# Reshaping a minibinder against hemerythrin

A tryptophan, with its broad aromatic ring and a nitrogen able to donate a hydrogen bond, was the landmark of this largely helical site on a hemerythrin from Pseudomonadota. The starting design against it was a helical minibinder of 68 residues. All structures and outcomes described here were predicted by computation, and none was tested by experiment.

Target sequence: MAHLIWTDQMSTGIAEQDEQHKILIELINRLNDAIQERKDAEILGTVLTELSNYAVHHFGYEEALMDRHGYADTAVHKLEHQTFIEWMAGIKRKLAEEEAAVSAQVINFLRMWVTGHIMKTDRRMGQELSKIAPE

Starting binder sequence: SRREELRRMGRVNRDIFPPSPAFRLLLREILKRENGDPEAVEAEVAEIVRNPEAFVDFFVEYMEELLQ

That tryptophan, target W87, was met by binder N13 and F17. The binder's first and fourth helices covered target F109 and M112, while its second helix ran along target V76, L79, E80 and T83. Each trial made one or more replacements in the parent sequence, meaning the best design up to that point, and was judged against it.

## Trial 1: N13W

Following N13W, the binder was predicted to bind about as strongly as before. Binder N13, in the first helix, had both rested against target W87 and formed a hydrogen bond with it. Tryptophan kept the contact but gave up the hydrogen bond, so its larger surface may only have made up for what was lost. The replacement was not kept.

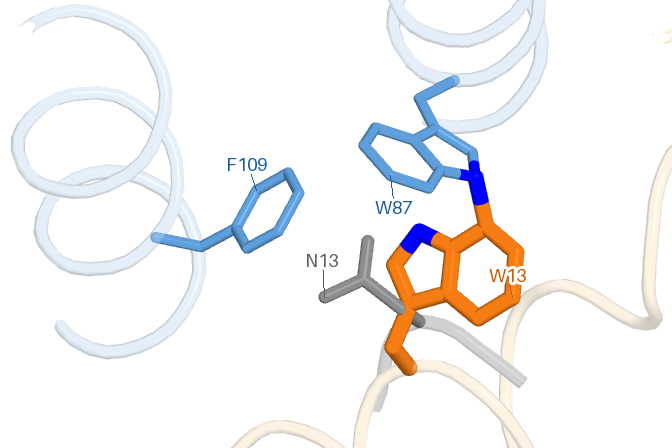
N13W beside target W87 and F109, with the old side chain in gray, the new one in orange and target residues in blue. Each close-up shows one of several predicted models, with close polar atoms joined by dashes; some don't hold up in repeat predictions, and the text doesn't count them.

## Trial 2: S20K

Per the model, binding after S20K moved neither up nor down to any clear degree. This loop serine had hydrogen-bonded to target E86. Lysine lay against E86 but brought its positive charge near target R93. Binder A22 gained a backbone hydrogen bond to E86 and binder L26 reached target T83, so gains and costs perhaps cancelled. Serine stayed.

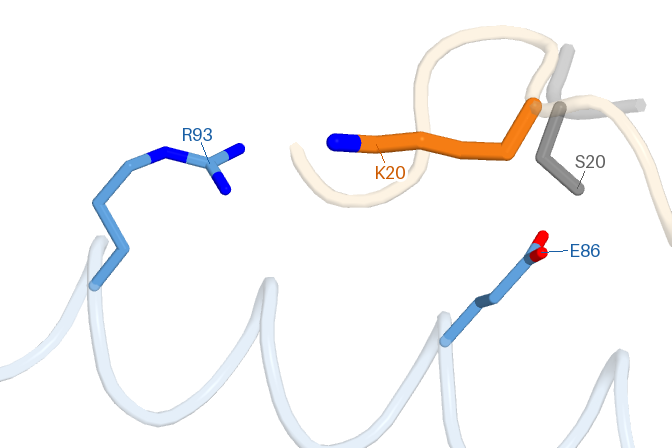
S20K with target E86 and R93.

## Trial 3: M9I/F58W

The complex with the binder bearing M9I/F58W was predicted to be tighter than with the parent sequence. In the first helix, M9 had touched target N108, F109 and M112, whereas isoleucine met Q105 and F109. Binder position 58, in the fourth helix, made no lasting target contact with either ring. The stiffer, branched isoleucine may have suited F109, but this trial could not apportion the credit. Both replacements entered the parent sequence.

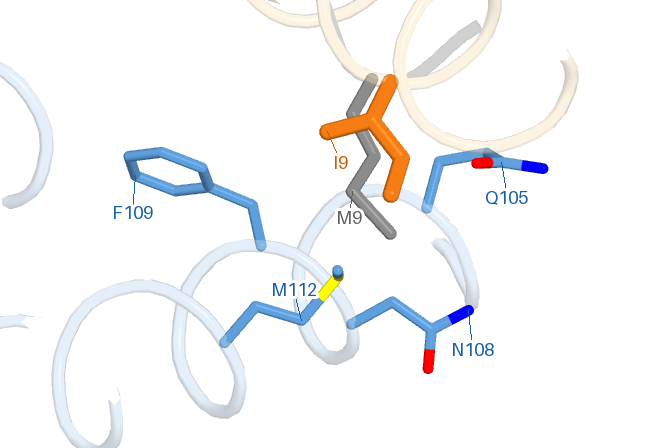
M9I with target Q105, N108, F109 and M112.

## Trial 4: I9V

Under I9V, the modelled interface became weaker. Valine is branched like isoleucine but one carbon smaller. It still touched target F109 but no longer reached Q105, and binder R2 lost contact with target M112. The position seemed to need the extra reach, and isoleucine was retained.

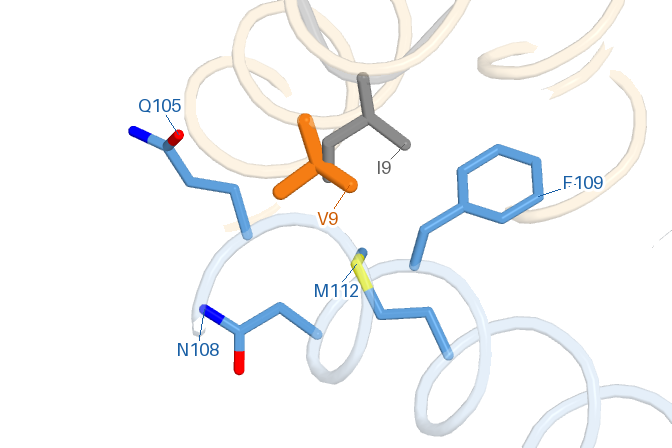
I9V with target Q105, N108, F109 and M112.

## Trial 5: R33F

With R33F, the binder was expected to bind less avidly. Binder R33, in the second helix, had formed a salt bridge with D73 in a target loop. Phenylalanine cannot pair with a charge, and it found no stable contact in exchange, which probably explained the setback. Arginine stayed.

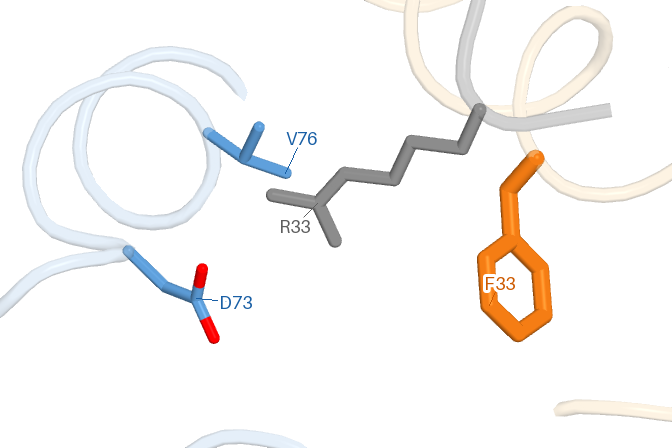
R33F with target D73 and V76.

## Trial 6: L26F

L26F was expected to strengthen the complex. In the parent sequence, this second-helix leucine touched only target L79, while phenylalanine spread across V76, L79, E80 and T83. Even polar residues such as glutamate and threonine offer carbon atoms for a flat ring to lie on.

Elsewhere, binder W58 came against target W87, binder Y62 hydrogen-bonded to target W113, and binder I16 made a backbone hydrogen bond with target R93. The ring may thus have helped seat the whole binder. This design became the parent sequence.

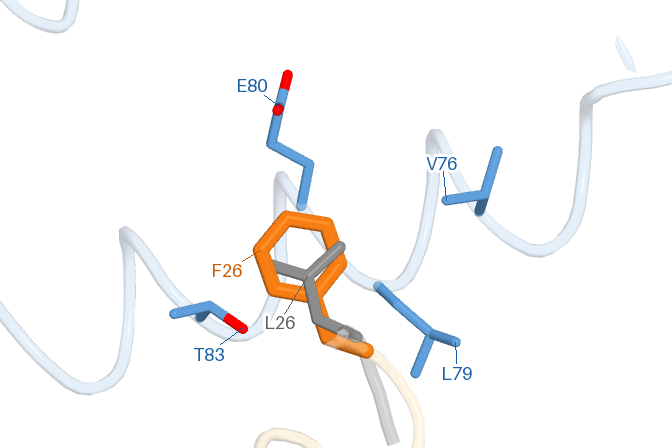
L26F with target V76, L79, E80 and T83.

## Trial 7: F26H

Following F26H, predicted binding was far weaker. Histidine kept contact with target L79 and E80 and hydrogen-bonded to T83, but lost V76. Binder F23, W58 and Y62 also stopped resting against target T83, W87 and E80, respectively. A smaller, more polar ring apparently covered this patch poorly, even with a new hydrogen bond. It was not kept.

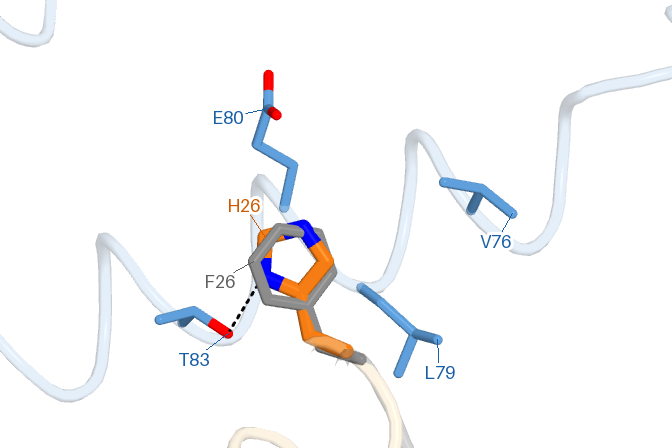
F26H with target V76, L79, E80 and T83.

## Trial 8: F26R/E29L

Per the model, binding after F26R/E29L moved sharply downward. Arginine formed a salt bridge with target E80 and still touched L79, but gave up V76 and T83. One helical turn along, binder L29 kept the glutamate's contact with target V76 and added L79. Binder I16, F23 and W58 each lost an interaction. Removing the phenyl ring was a plausible cause, although E29L was never tried alone. Neither replacement was carried forward.

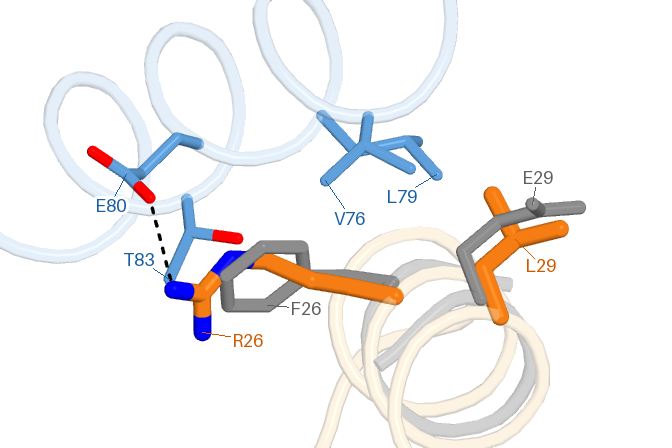
F26R/E29L with target V76, L79, E80 and T83.

## Trial 9: F17A

The complex with the binder bearing F17A was computed to be tighter than with the parent sequence. In the loop after the first helix, F17 had lain against target E86 and W87, and alanine kept only W87. The contacts did not explain the gain, though a bulky ring may have crowded this spot. F17A joined the parent sequence.

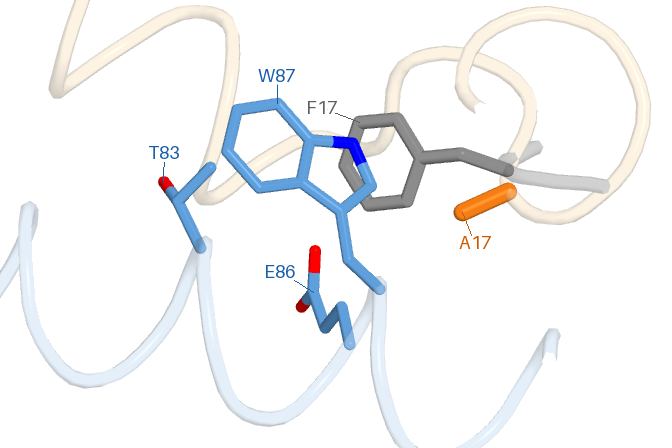
F17A with target T83, E86 and W87.

## Trial 10: E5Q/L25R

Under E5Q/L25R, the modelled interface became neither clearly stronger nor weaker. Binder E5, in the first helix, had hydrogen-bonded to target N108, whereas glutamine only grazed N108 and M112. In the second helix, R25 touched target L79 as leucine had, presumably through the hydrocarbon part of its side chain. The parent sequence was unchanged.

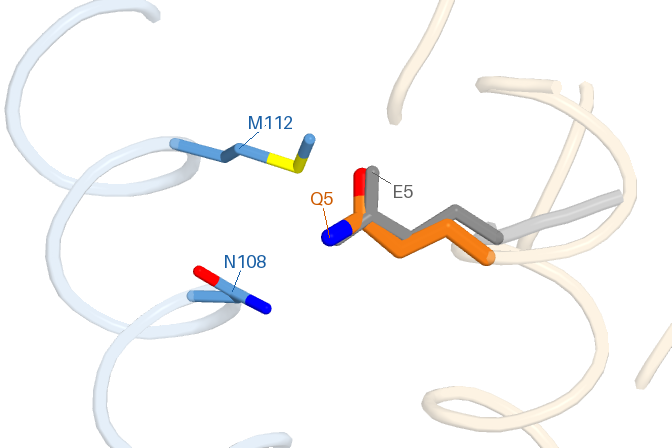
E5Q with target N108 and M112.

## Trial 11: F26L

With F26L, the binder was predicted to bind less avidly. The restored leucine touched target L79 and E80 but missed V76 and T83, and binder F23 also left T83. Among other shifts, binder N13 regained its hydrogen bond to target W87 and binder D15 formed a salt bridge with target K94, without making up the difference. Being hydrophobic seemed insufficient without the ring's breadth, and phenylalanine stayed.

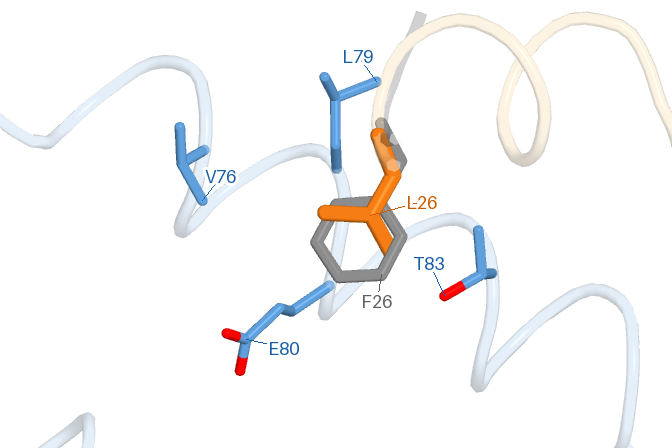
F26L with target V76, L79, E80 and T83.

## Trial 12: E5Q

E5Q alone was expected to leave the complex about as stable as before. The hydrogen bond to target N108 again disappeared, leaving faint contact with Q105, N108 and M112. That bond apparently contributed little, and comparison with trial 10 suggested that L25R had been roughly neutral too. Glutamate was retained.

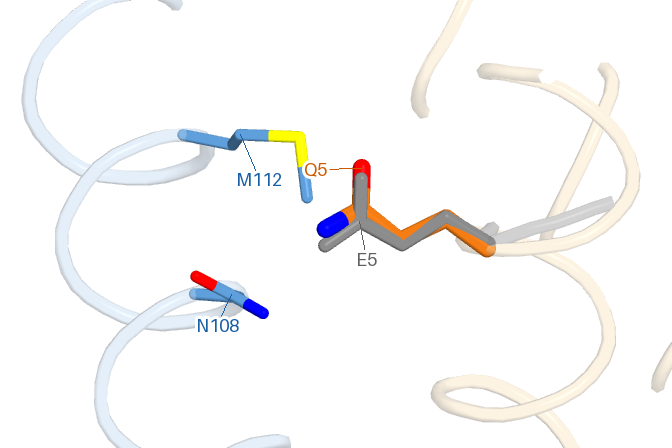
E5Q beside target N108 and M112.

## Trial 13: L67M

Following L67M, the binder was computed to bind about as strongly as before. Near the end of the fourth helix, methionine leaned on target M112 just as leucine had, and binder R2 also reached M112. Either hydrophobic side chain seemed adequate, and leucine stayed.

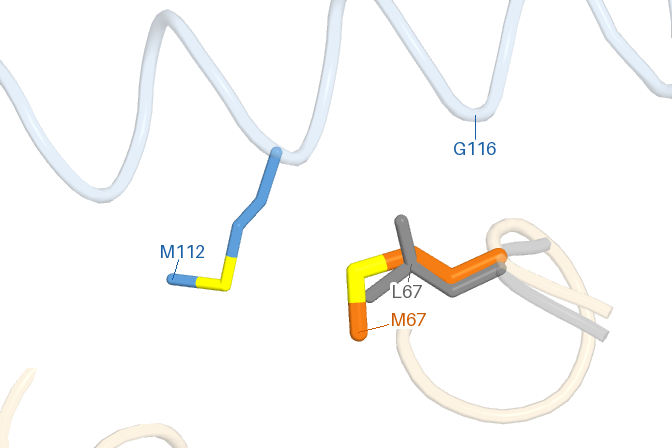
L67M with target M112 and G116.

## Trial 14: W58F

Per the model, binding after W58F stayed roughly level. Phenylalanine lost the tryptophan's contact with target W87, while binder D15 paired with target K94. This reversal hinted that M9I had mattered more in trial 3, although the surrounding sequence had since changed. The parent sequence kept W58.

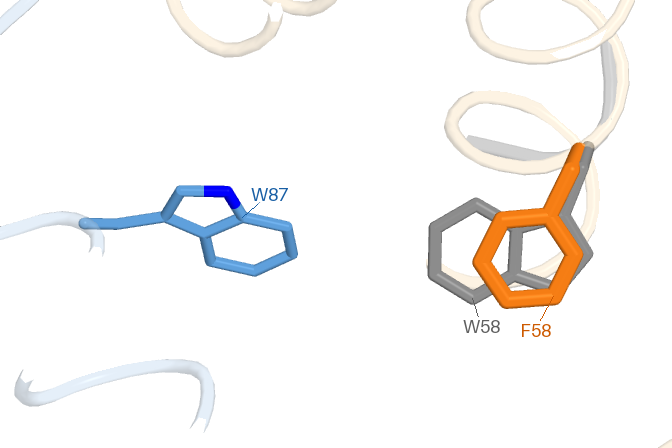
W58F with target W87.

## Trial 15: F59Y

The complex with the binder bearing F59Y was predicted to be looser than with the parent sequence. From the fourth helix, F59 had touched both target W87 and F109. Tyrosine kept only F109, and the losses elsewhere included the contacts of binder W58 with target W87 and binder Y62 with target E80. The added hydroxyl probably fitted poorly among these aromatic rings. It was not kept.

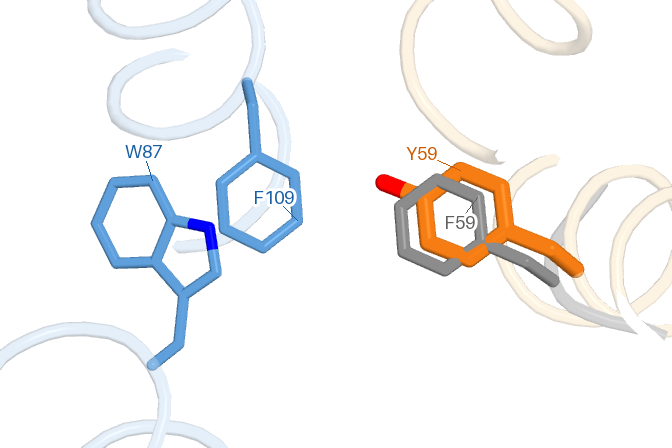
F59Y with target W87 and F109.

## Trial 16: F59W

Under F59W, the modelled interface became much weaker. Tryptophan still touched target W87 and F109, yet binder F23 and F26 both came away from target T83. The larger ring may have preserved its own contacts by displacing the second helix. Together with F59Y, this suggested little room for anything bigger than phenylalanine, which stayed.

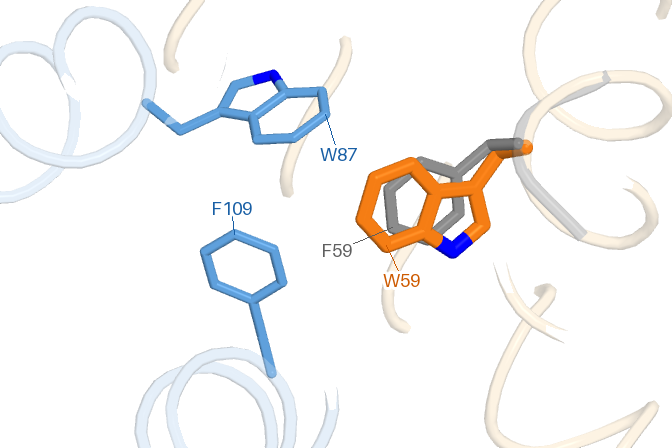
F59W with target W87 and F109.

## Trial 17: F26A

With F26A, the binder was expected to bind far less avidly. Alanine reached only target L79, giving up V76, E80 and T83. Its binder neighbours F23 and L25 also lost target T83 and L79, respectively, as though the second helix relied on the ring to stay seated. The replacement was discarded.

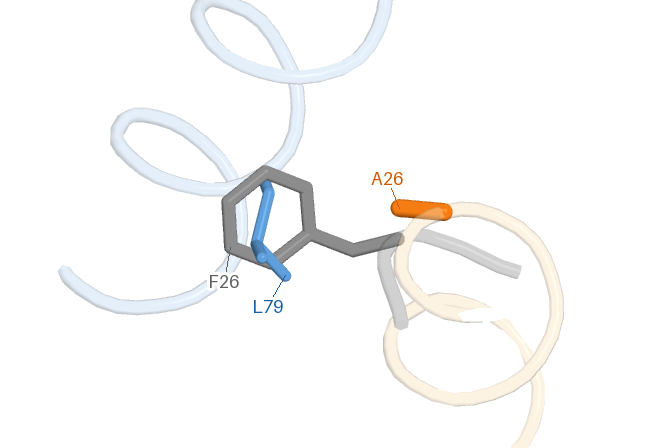
F26A with target L79, the old binder superimposed on the new pose.

## Trial 18: P18V

P18V was expected to weaken the complex greatly. Neither residue at this loop position made lasting contact with the target, but nearby interactions shifted. Binder N13 moved from target W87 to F109, and binder I16 gained W87 while losing its backbone hydrogen bond with target R93. Proline restricts the backbone, so it may have held the loop between the first two helices in a useful shape. Proline was retained.

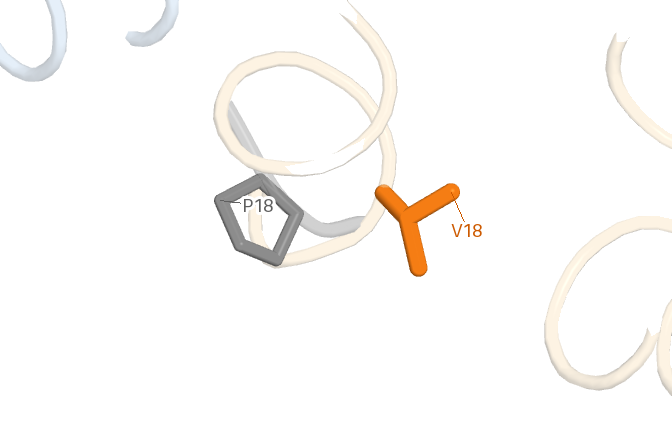
P18V, with the old binder superimposed on the new pose and no target residue near enough to draw.

## The final design

The best design came from trial 9 and carried M9I/F17A/L26F/F58W. It was predicted to bind far better than the starting design, and its interface was modelled with confidence.

Final binder sequence: SRREELRRIGRVNRDIAPPSPAFRLFLREILKRENGDPEAVEAEVAEIVRNPEAFVDWFVEYMEELLQ

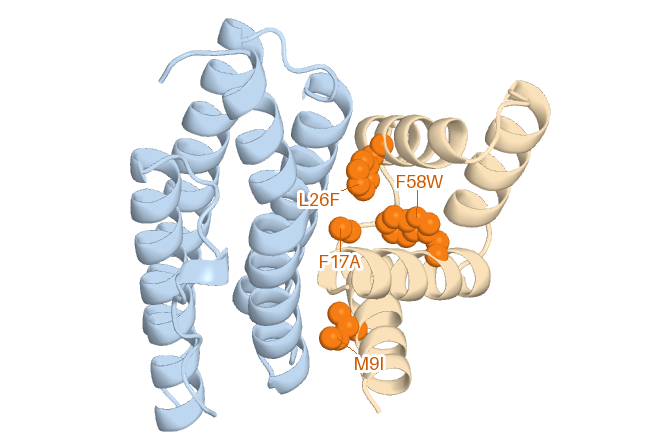
The whole final complex, with the target in pale blue, the binder in pale orange and side chains that differ from the start as orange spheres.

## What this target wants from a binder

The predictions favored hydrophobic side chains of closely matched size. The clearest case was phenylalanine at binder position 26, spanning target V76, L79, E80 and T83. Leucine fared worse there, and histidine, alanine and arginine (tried only with E29L) far worse. Binder position 59 favored phenylalanine over larger rings against target W87 and F109, and position 9 favored isoleucine over valine beside F109.

In the binder's loop, the predictions preferred a small alanine to phenylalanine at 17 and supported keeping proline at 18. They also favored arginine at 33, opposite target D73. Binder positions 5, 13, 20, 25, 58 and 67 tolerated the replacements tried. Binder I16, F23, Y62, M63 and L66 lined the final interface as well, but were never varied.

The changes to avoid, by these predictions, were shrinking the ring at 26 or making it polar, enlarging the ring at 59, shortening isoleucine 9, and removing either proline 18 or the salt bridge to target D73. New hydrogen bonds and salt bridges did not compensate when the hydrophobic fit was lost.